The target is thiamine phosphate synthase YjbQ (UPF0047 family) from Bacillota: MIKINYIELETRYPKIYFFNITDEIKARIAESGISNGTVTVQSLHTTCAIFFEEYVHDEDPNGTDYLQLDLNRCLRKIFPDEVAFNDNYYYPGPKHMNREGRPHFDFQGISLNGPAHLKSTMIGASQTFVIDQGVLQSGPFGSIWFVDFDTTRPRKRKCVLCINGE

The starting design is an 83-residue minibinder: RLWGLSPREVIELFAFEMFQQYYYGELRGRMKKLLKFAREEGVSDEETVEIFREFAEKFKEENPDFQEPYEVFKEFVEFVRKN

Computed backbone of the complex, before any changes:
Amino acid sequence: MIKINYIELETRYPKIYFFNITDEIKARIAESGISNGTVTVQSLHTTCAIFFEEYVHDEDPNGTDYLQLDLNRCLRKIFPDEVAFNDNYYYPGPKHMNREGRPHFDFQGISLNGPAHLKSTMIGASQTFVIDQGVLQSGPFGSIWFVDFDTTRPRKRKCVLCINGE
Amino acid sequence: RLWGLSPREVIELFAFEMFQQYYYGELRGRMKKLLKFAREEGVSDEETVEIFREFAEKFKEENPDFQEPYEVFKEFVEFVRKN
């Protein structure tokens, strides 16, 4: 038996958003009637990723969990957020900047989100978790996170869940 | 050139990136690169500051919930005065 669901998320400020979607996933498993199997959690966006990590409770003033702040802080050492006017990246190139007859960049920031793409690629867009006796097998400390690394504008995001089992 | 952008558009691009990075502490290096670029292109410091100001105001009007453009602009003015 296969049940497909979507989680919709919204960003409001140009910052990185770490959504703890564990409770939403648990609710969809309970609604599915599936007791044993898997749930695949997949981002529909190339600047967003799915990962498994602890929620550590301490937050910055913007509500971001300290461990997730540290994750991005370390990722910035591999994928700096400096795109314009340096040698960090080939992207975006002249074809991308001029695609569909648009010769100038869009201030809503689509052209300058290369680091968000790369951070998301490194983490991965799709994760699979086990369901045993109706229970998401996340262990005593595990949470499932959807991260939006694209700081360049407010977005509506979607994550798909595929619950497969009996 | 830089994706065919005019010197004004390049200055605006730097400002945009600085708004995005206010919380991450990388502003001074970018301000240095911006000011160097503008001077090399023959844009006066006064004109560079004015372009930055106009863009910050436009961006704030389009994104009223953000305070970051005003804070970044104030830091940029101080940076230009000292450099």
């Amino acid at each position: 038996m296969i049940k497909i669901n979507y989680i919709e998320l919204e960003t409001r400020y140009p910052k990185i958003y770490f959504f703890n979607i564990t409770d939403e996933i648990k609710a969809r498993i309970a609604e599915s009637g599936i007791s044993n199997g898997t749930v695949t959690v997949q981002s529909l966006h190339t600047t967003c990723a799915i990962f498994f990590e602890e929620y550590v409770h301490d937050e910055d003033p913007n509500g971001t969990d300290y461990l997730q702040l540290d994750l991005n802080r370390c990722l910035r050492k591999i994928f700096p957020d400096e795109v314009a006017f340096n040698d960090n990246y080939y992207y975006p190139g002249p074809k991308h900047m001029n695609r569909e007859g648009r010769p100038h960049f869009d201030f809503q920031g689509i052209s300058l989100n290369g680091p968000a793409h790369l951070k998301s690629t490194m983490i991965g867009a799709s994760q699979t978790f086990v369901i045993d006796q109706g229970v998401l097998q996340s262990g005593p400390f595990g949470s499932i996170w959807f991260v939006d690394f694209d700081t360049t504008r407010p977005r509506k995001r979607k994550c798909v869940l595929c619950i497969n089992g009996e | 050139r830089l994706w065919g952008l005019s010197p004004r558009e390049v200055i605006e691009l730097f400002a945009f990136e600085m708004f995005q990075q206010y919380y991450y502490g990388e502003l001074r290096g970018r301000m240095k690169k911006l000011l160097k670029f503008a001077r090399e292109e023959g844009v006066s410091d006064e004109e560079t500051v004015e372009i930055f100001r106009e863009f910050a105001e436009k961006f704030k009007e389009e994104n009223p919930d953000f305070q970051e453009p005003y804070e970044v602009f104030k830091e940029f003015v101080e940076f230009v005065r000292k450099n």

The site is mostly loops. The target offers hydrophobic surfaces at Y13 and P14, A84 and F85, and F105, F107 and L112, along with backbone groups from D81 to A84 and charges at R76 and E82. The binder's first helix supplies much of the contact. All structures and binding effects here are computed, not measured.

## Positions 3, 17 and 55

What happens when the binder takes W to L at position 3, E to I at 17 and F to I at 55? Predicted binding is weaker than for the parent, the best design so far. In the parent, W3 and E17 hydrogen-bond to the target backbone at P92 and A84, respectively, and F55 rests against target F107. Leucine and isoleucine side chains cannot make such bonds, a plausible cost, though the variant has no reliable pose.

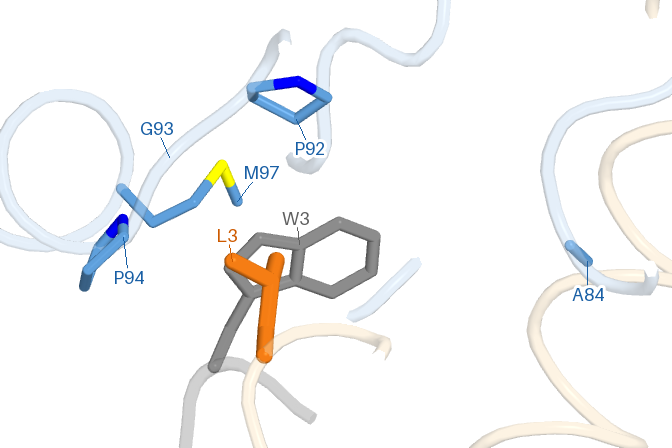
W to L at position 3 near target P92 and M97, with the old side chain gray, the new one orange and target residues blue. Here and below, any dashes link polar atoms that lie close in one sampled model; a bond that most other predictions lack is treated as absent in the text.

## Positions 13, 30 and 59

What about L to I at position 13, R to S at 30 and F to Y at 59? Predicted binding is essentially unchanged, so the parent stays. I13 only grazes target A84 and L112, S30 loses arginine's bond to the target's D81 backbone, and position 59 remains peripheral. New packing between binder E17 and target E82 may compensate.

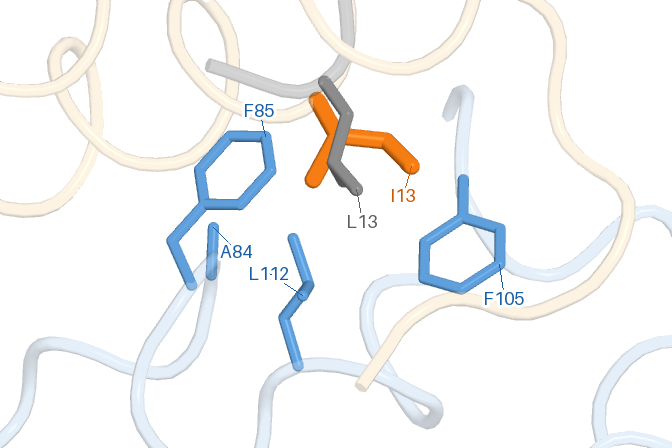
L to I at position 13, with target A84, F105 and L112.

## Positions 24, 26 and 55

How do Y to W at position 24, E to Y at 26 and F to H at 55 fare? Computed binding goes down. The parent holds target R76 with Y24 and a salt bridge from E26, which neutral tyrosine cannot reproduce. Histidine may also suit target F107 less well, but the new contacts are uncertain.

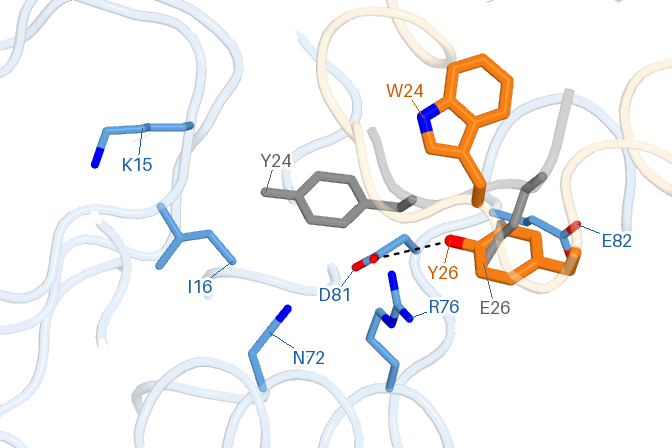
Y to W at position 24 and E to Y at 26, near target R76 and E82.

## Positions 2, 13 and 20

What follows from L to F at position 2, L to Q at 13 and Q to E at 20? Predicted binding is reduced, with no dependable placement. The parent's L2 touches target F85, Q20 hydrogen-bonds to target T151, and L13 sits among target A84, F105 and L112. A polar amide probably fits that greasy patch poorly.

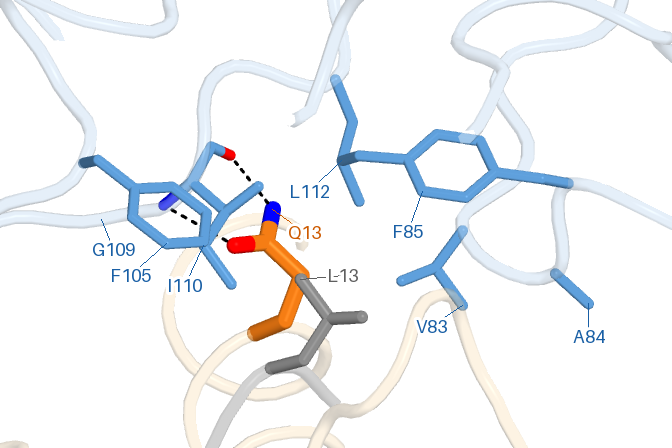
L to Q at position 13, among target A84, F105 and L112.

## Positions 12, 17 and 26

What if three glutamates change: E to L at position 12, E to S at 17 and E to Y at 26? The result is weaker predicted binding. In the parent, they meet target F107, A84 and R76, respectively. Serine may be too short to reach the target backbone, although the pose is too uncertain to tell.

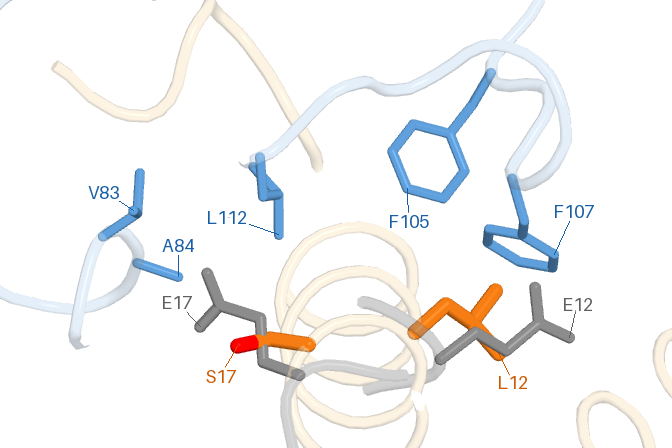
E to S at position 17 and E to L at 12, with target A84 and F107.

## Positions 10, 13 and 66

Where do V to L at position 10, L to N at 13 and F to N at 66 lead? Computed binding goes down sharply, and no clear pose emerges. The parent's V10 lies against target F85, L13 against target L112, and F66 against target Y13 and P14. Both asparagines remove hydrophobic surface, a likely penalty.

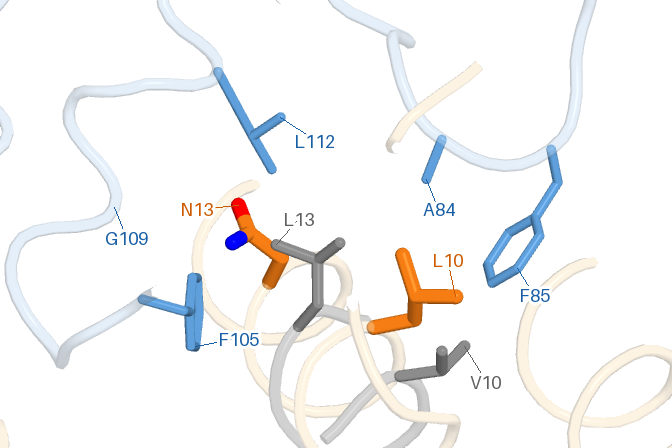
L to N at position 13 and V to L at 10, beside target F85 and L112.

## Positions 5, 21 and 55

What comes of L to W at position 5, Q to H at 21 and F to W at 55? Predicted binding holds about level, and the parent is kept. W5 reaches target M97, H104 and I110 and hydrogen-bonds to target N98. However, H21 loses the bond to target D81, and W55 finds no lasting partner. Gains and losses may cancel.

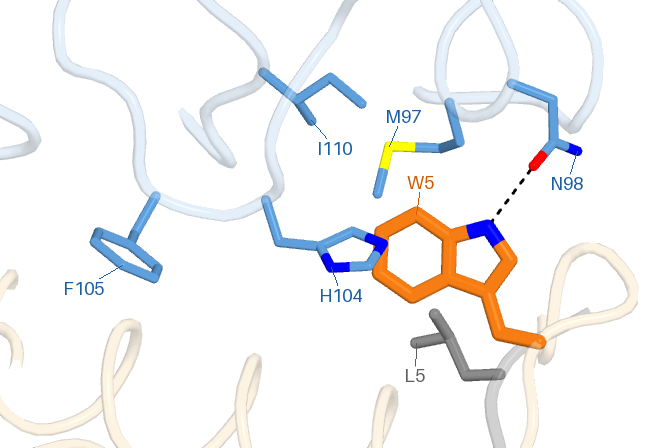
L to W at position 5, with target M97, N98, H104 and I110.

## Positions 13, 24 and 30

How does the binder respond to L to W at position 13, Y to F at 24 and R to H at 30? Predicted binding is reduced. Tryptophan may crowd leucine's place beside target A84 and L112, while histidine may fall short of target D81. Without a trustworthy pose, these remain guesses, as does F24's fit against target R76.

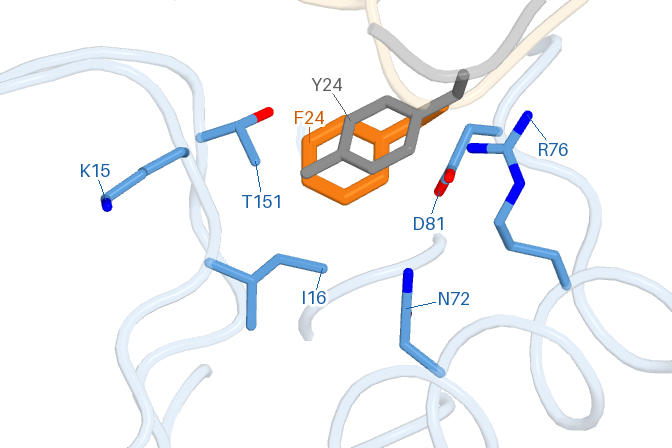
Y to F at position 24, overlaid on the parent's pose, near target K15 and R76.

## Positions 3, 16 and 20

What do W to Y at position 3, F to Y at 16 and Q to N at 20 do? Predicted binding is improved, and this variant becomes the parent. Y3 keeps the bond to the target's P92 backbone. Y16 still leans on target F107, and its added hydroxyl bonds to the target's T152 backbone. Where Q20 bonded to target T151, N20 uses its own backbone to bond to target Y13 and T151. These bonds may outweigh the lost salt bridge between binder E26 and target R76.

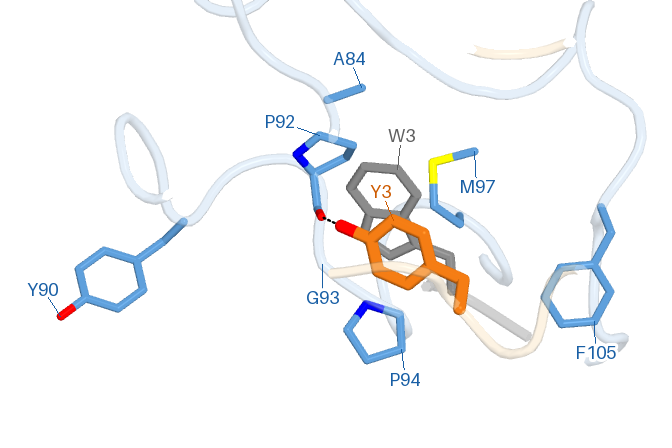
W to Y at position 3, near target P92, G93 and M97.

## Positions 1, 14 and 29

What is the effect of R to K at position 1, F to L at 14 and G to K at 29? Computed binding goes up, and all three are carried forward. K1 trades hydrogen bonds to the target backbone for packing against target Y89 and Y90, while position 14 shifts from target F85 to A84. K29 adds a salt bridge to target E82, possibly helpful, though its effect is not isolated.

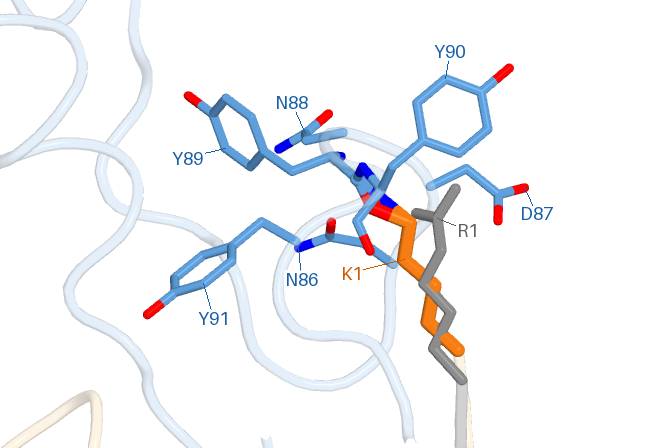
R to K at position 1, with target N86, Y89 and Y90.

## Positions 10, 21, 33 and 63

What happens with V to G at position 10, Q to L at 21, K to R at 33 and N to F at 63? Predicted binding is stronger, making this the new parent. N63 had no stable partner, whereas F63 nestles between target R12 to P14 and T152 to P154. R33 preserves the bonds to the target backbone at A84 and F85. The added ring plausibly outweighs G10's fading contact with target F85 and L21's lost bond to target T151.

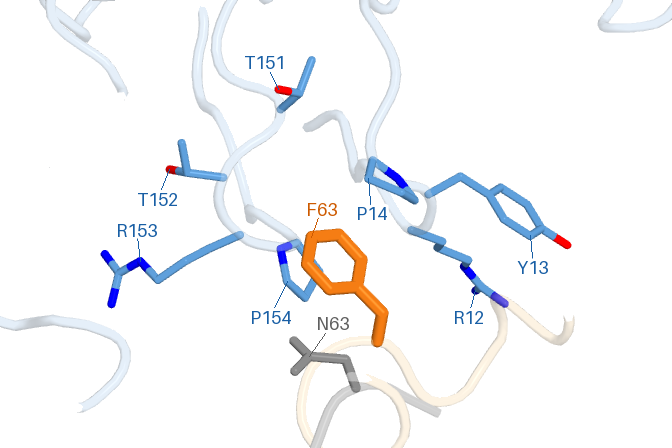
N to F at position 63, among target R12, Y13, P14 and P154.

## Positions 20, 37, 62 and 66

How about N to L at position 20, F to E at 37, E to R at 62 and F to Y at 66? Predicted binding is far weaker, and the binder cannot be placed reliably. The parent's residues meet target T151 and T152, F85, F105, and Y13 and P14, respectively. Putting a charge against target F85 is one suspect among several.

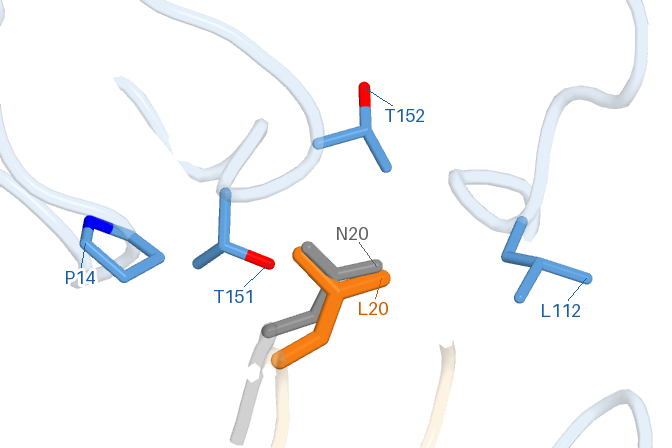
N to L at position 20, beside target T151 and T152.

## Positions 1, 23 and 59

What results from K to H at position 1, Y to T at 23 and F to W at 59? Computed binding goes down steeply. H1 lets go of target D87, the smaller T23 loses target P14 and K15, and W59 keeps target P14 but not F105. Binder F63 also loses target R12, T152 and R153, suggesting that the disturbance spreads.

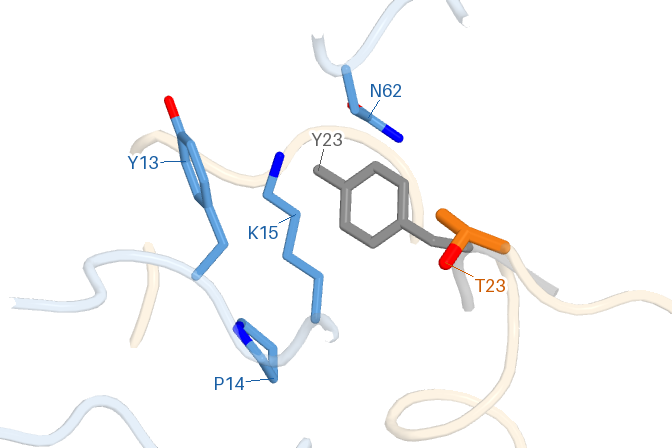
Y to T at position 23, with target P14, K15 and N62.

## Positions 2, 17, 30 and 66

Where do L to E at position 2, E to I at 17, R to F at 30 and F to S at 66 leave the design? Predicted binding is greatly reduced, with no convincing pose. L2 was marginal, but the other replacements cannot reproduce E17's bonds to target V83 and A84, R30's salt bridge to target E82, or F66's ring against target Y13. Any of these could matter.

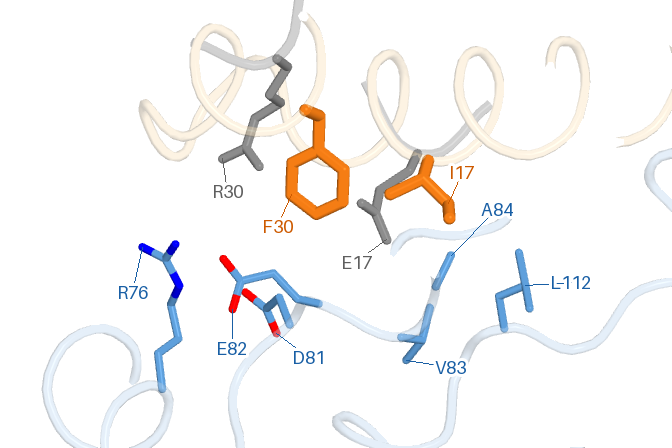
E to I at position 17 and R to F at 30, near target E82, V83 and A84.

## Positions 13, 17 and 62

What about L to I at position 13, E to Q at 17 and E to D at 62? Predicted binding is much weaker. I13 retains only target L112, Q17 loses the bonds to target V83 and A84, and D62 leaves target F105. Isoleucine at 13 was tolerated in an earlier combination, so suspicion leans toward the others. Glutamate's carboxylate may accept backbone hydrogen bonds better than glutamine's amide.

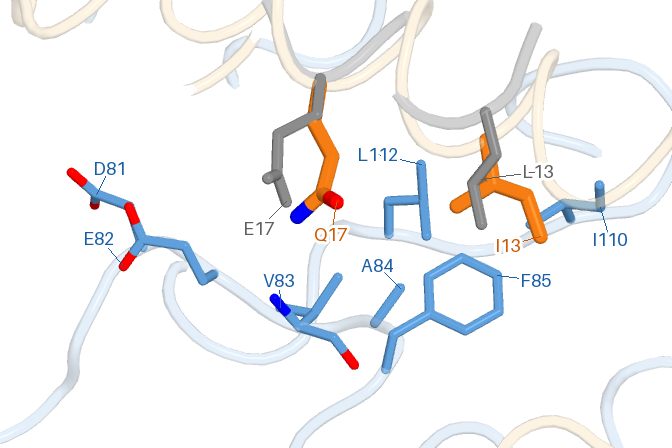
L to I at position 13 and E to Q at 17, with target V83, A84 and L112.

## What the predictions favor

The best design, with far stronger predicted binding than the start, is the variant that introduces F63: KLYGLSPREGIELLAYEMFNLYYYGELRKRMKRLLKFAREEGVSDEETVEIFREFAEKFKEEFPDFQEPYEVFKEFVEFVRKN

It carries Y3, Y16 and N20, then K1, L14 and K29, then G10, L21, R33 and F63. These arrive in groups, so none earns sole credit, and K29's salt bridge does not persist in the final model.

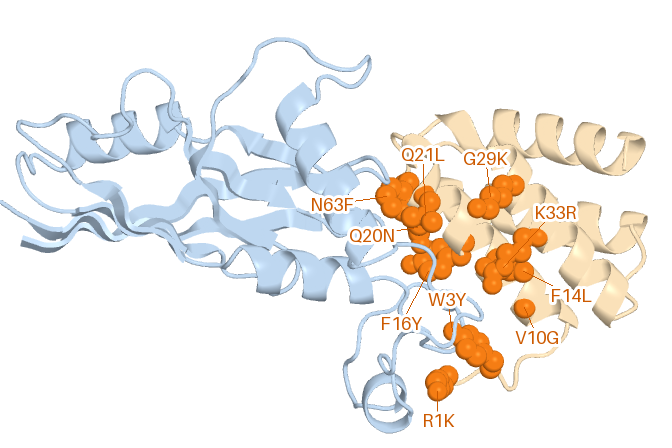
The final complex, with the target pale blue, the binder pale orange and side chains that differ from the start as orange spheres.

The predictions favor a binder that hydrogen-bonds to the target's loop backbone: glutamate at 17 for target V83 and A84, tyrosine at 16 for target T152, and a long basic side chain at 33 for target A84 and F85. Around these, they favor leucine at 13, asparagine at 20, phenylalanines at 37 and 55 against target F85 and F107, and aromatic rings at 23, 59, 63 and 66 surrounding target P14.

With the caveat that substitutions always come in combination, the predictions disfavor replacing binder E17, even with glutamine, putting polar or very bulky residues at 13, and exchanging the rings at 23, 37 or 66 for smaller polar side chains.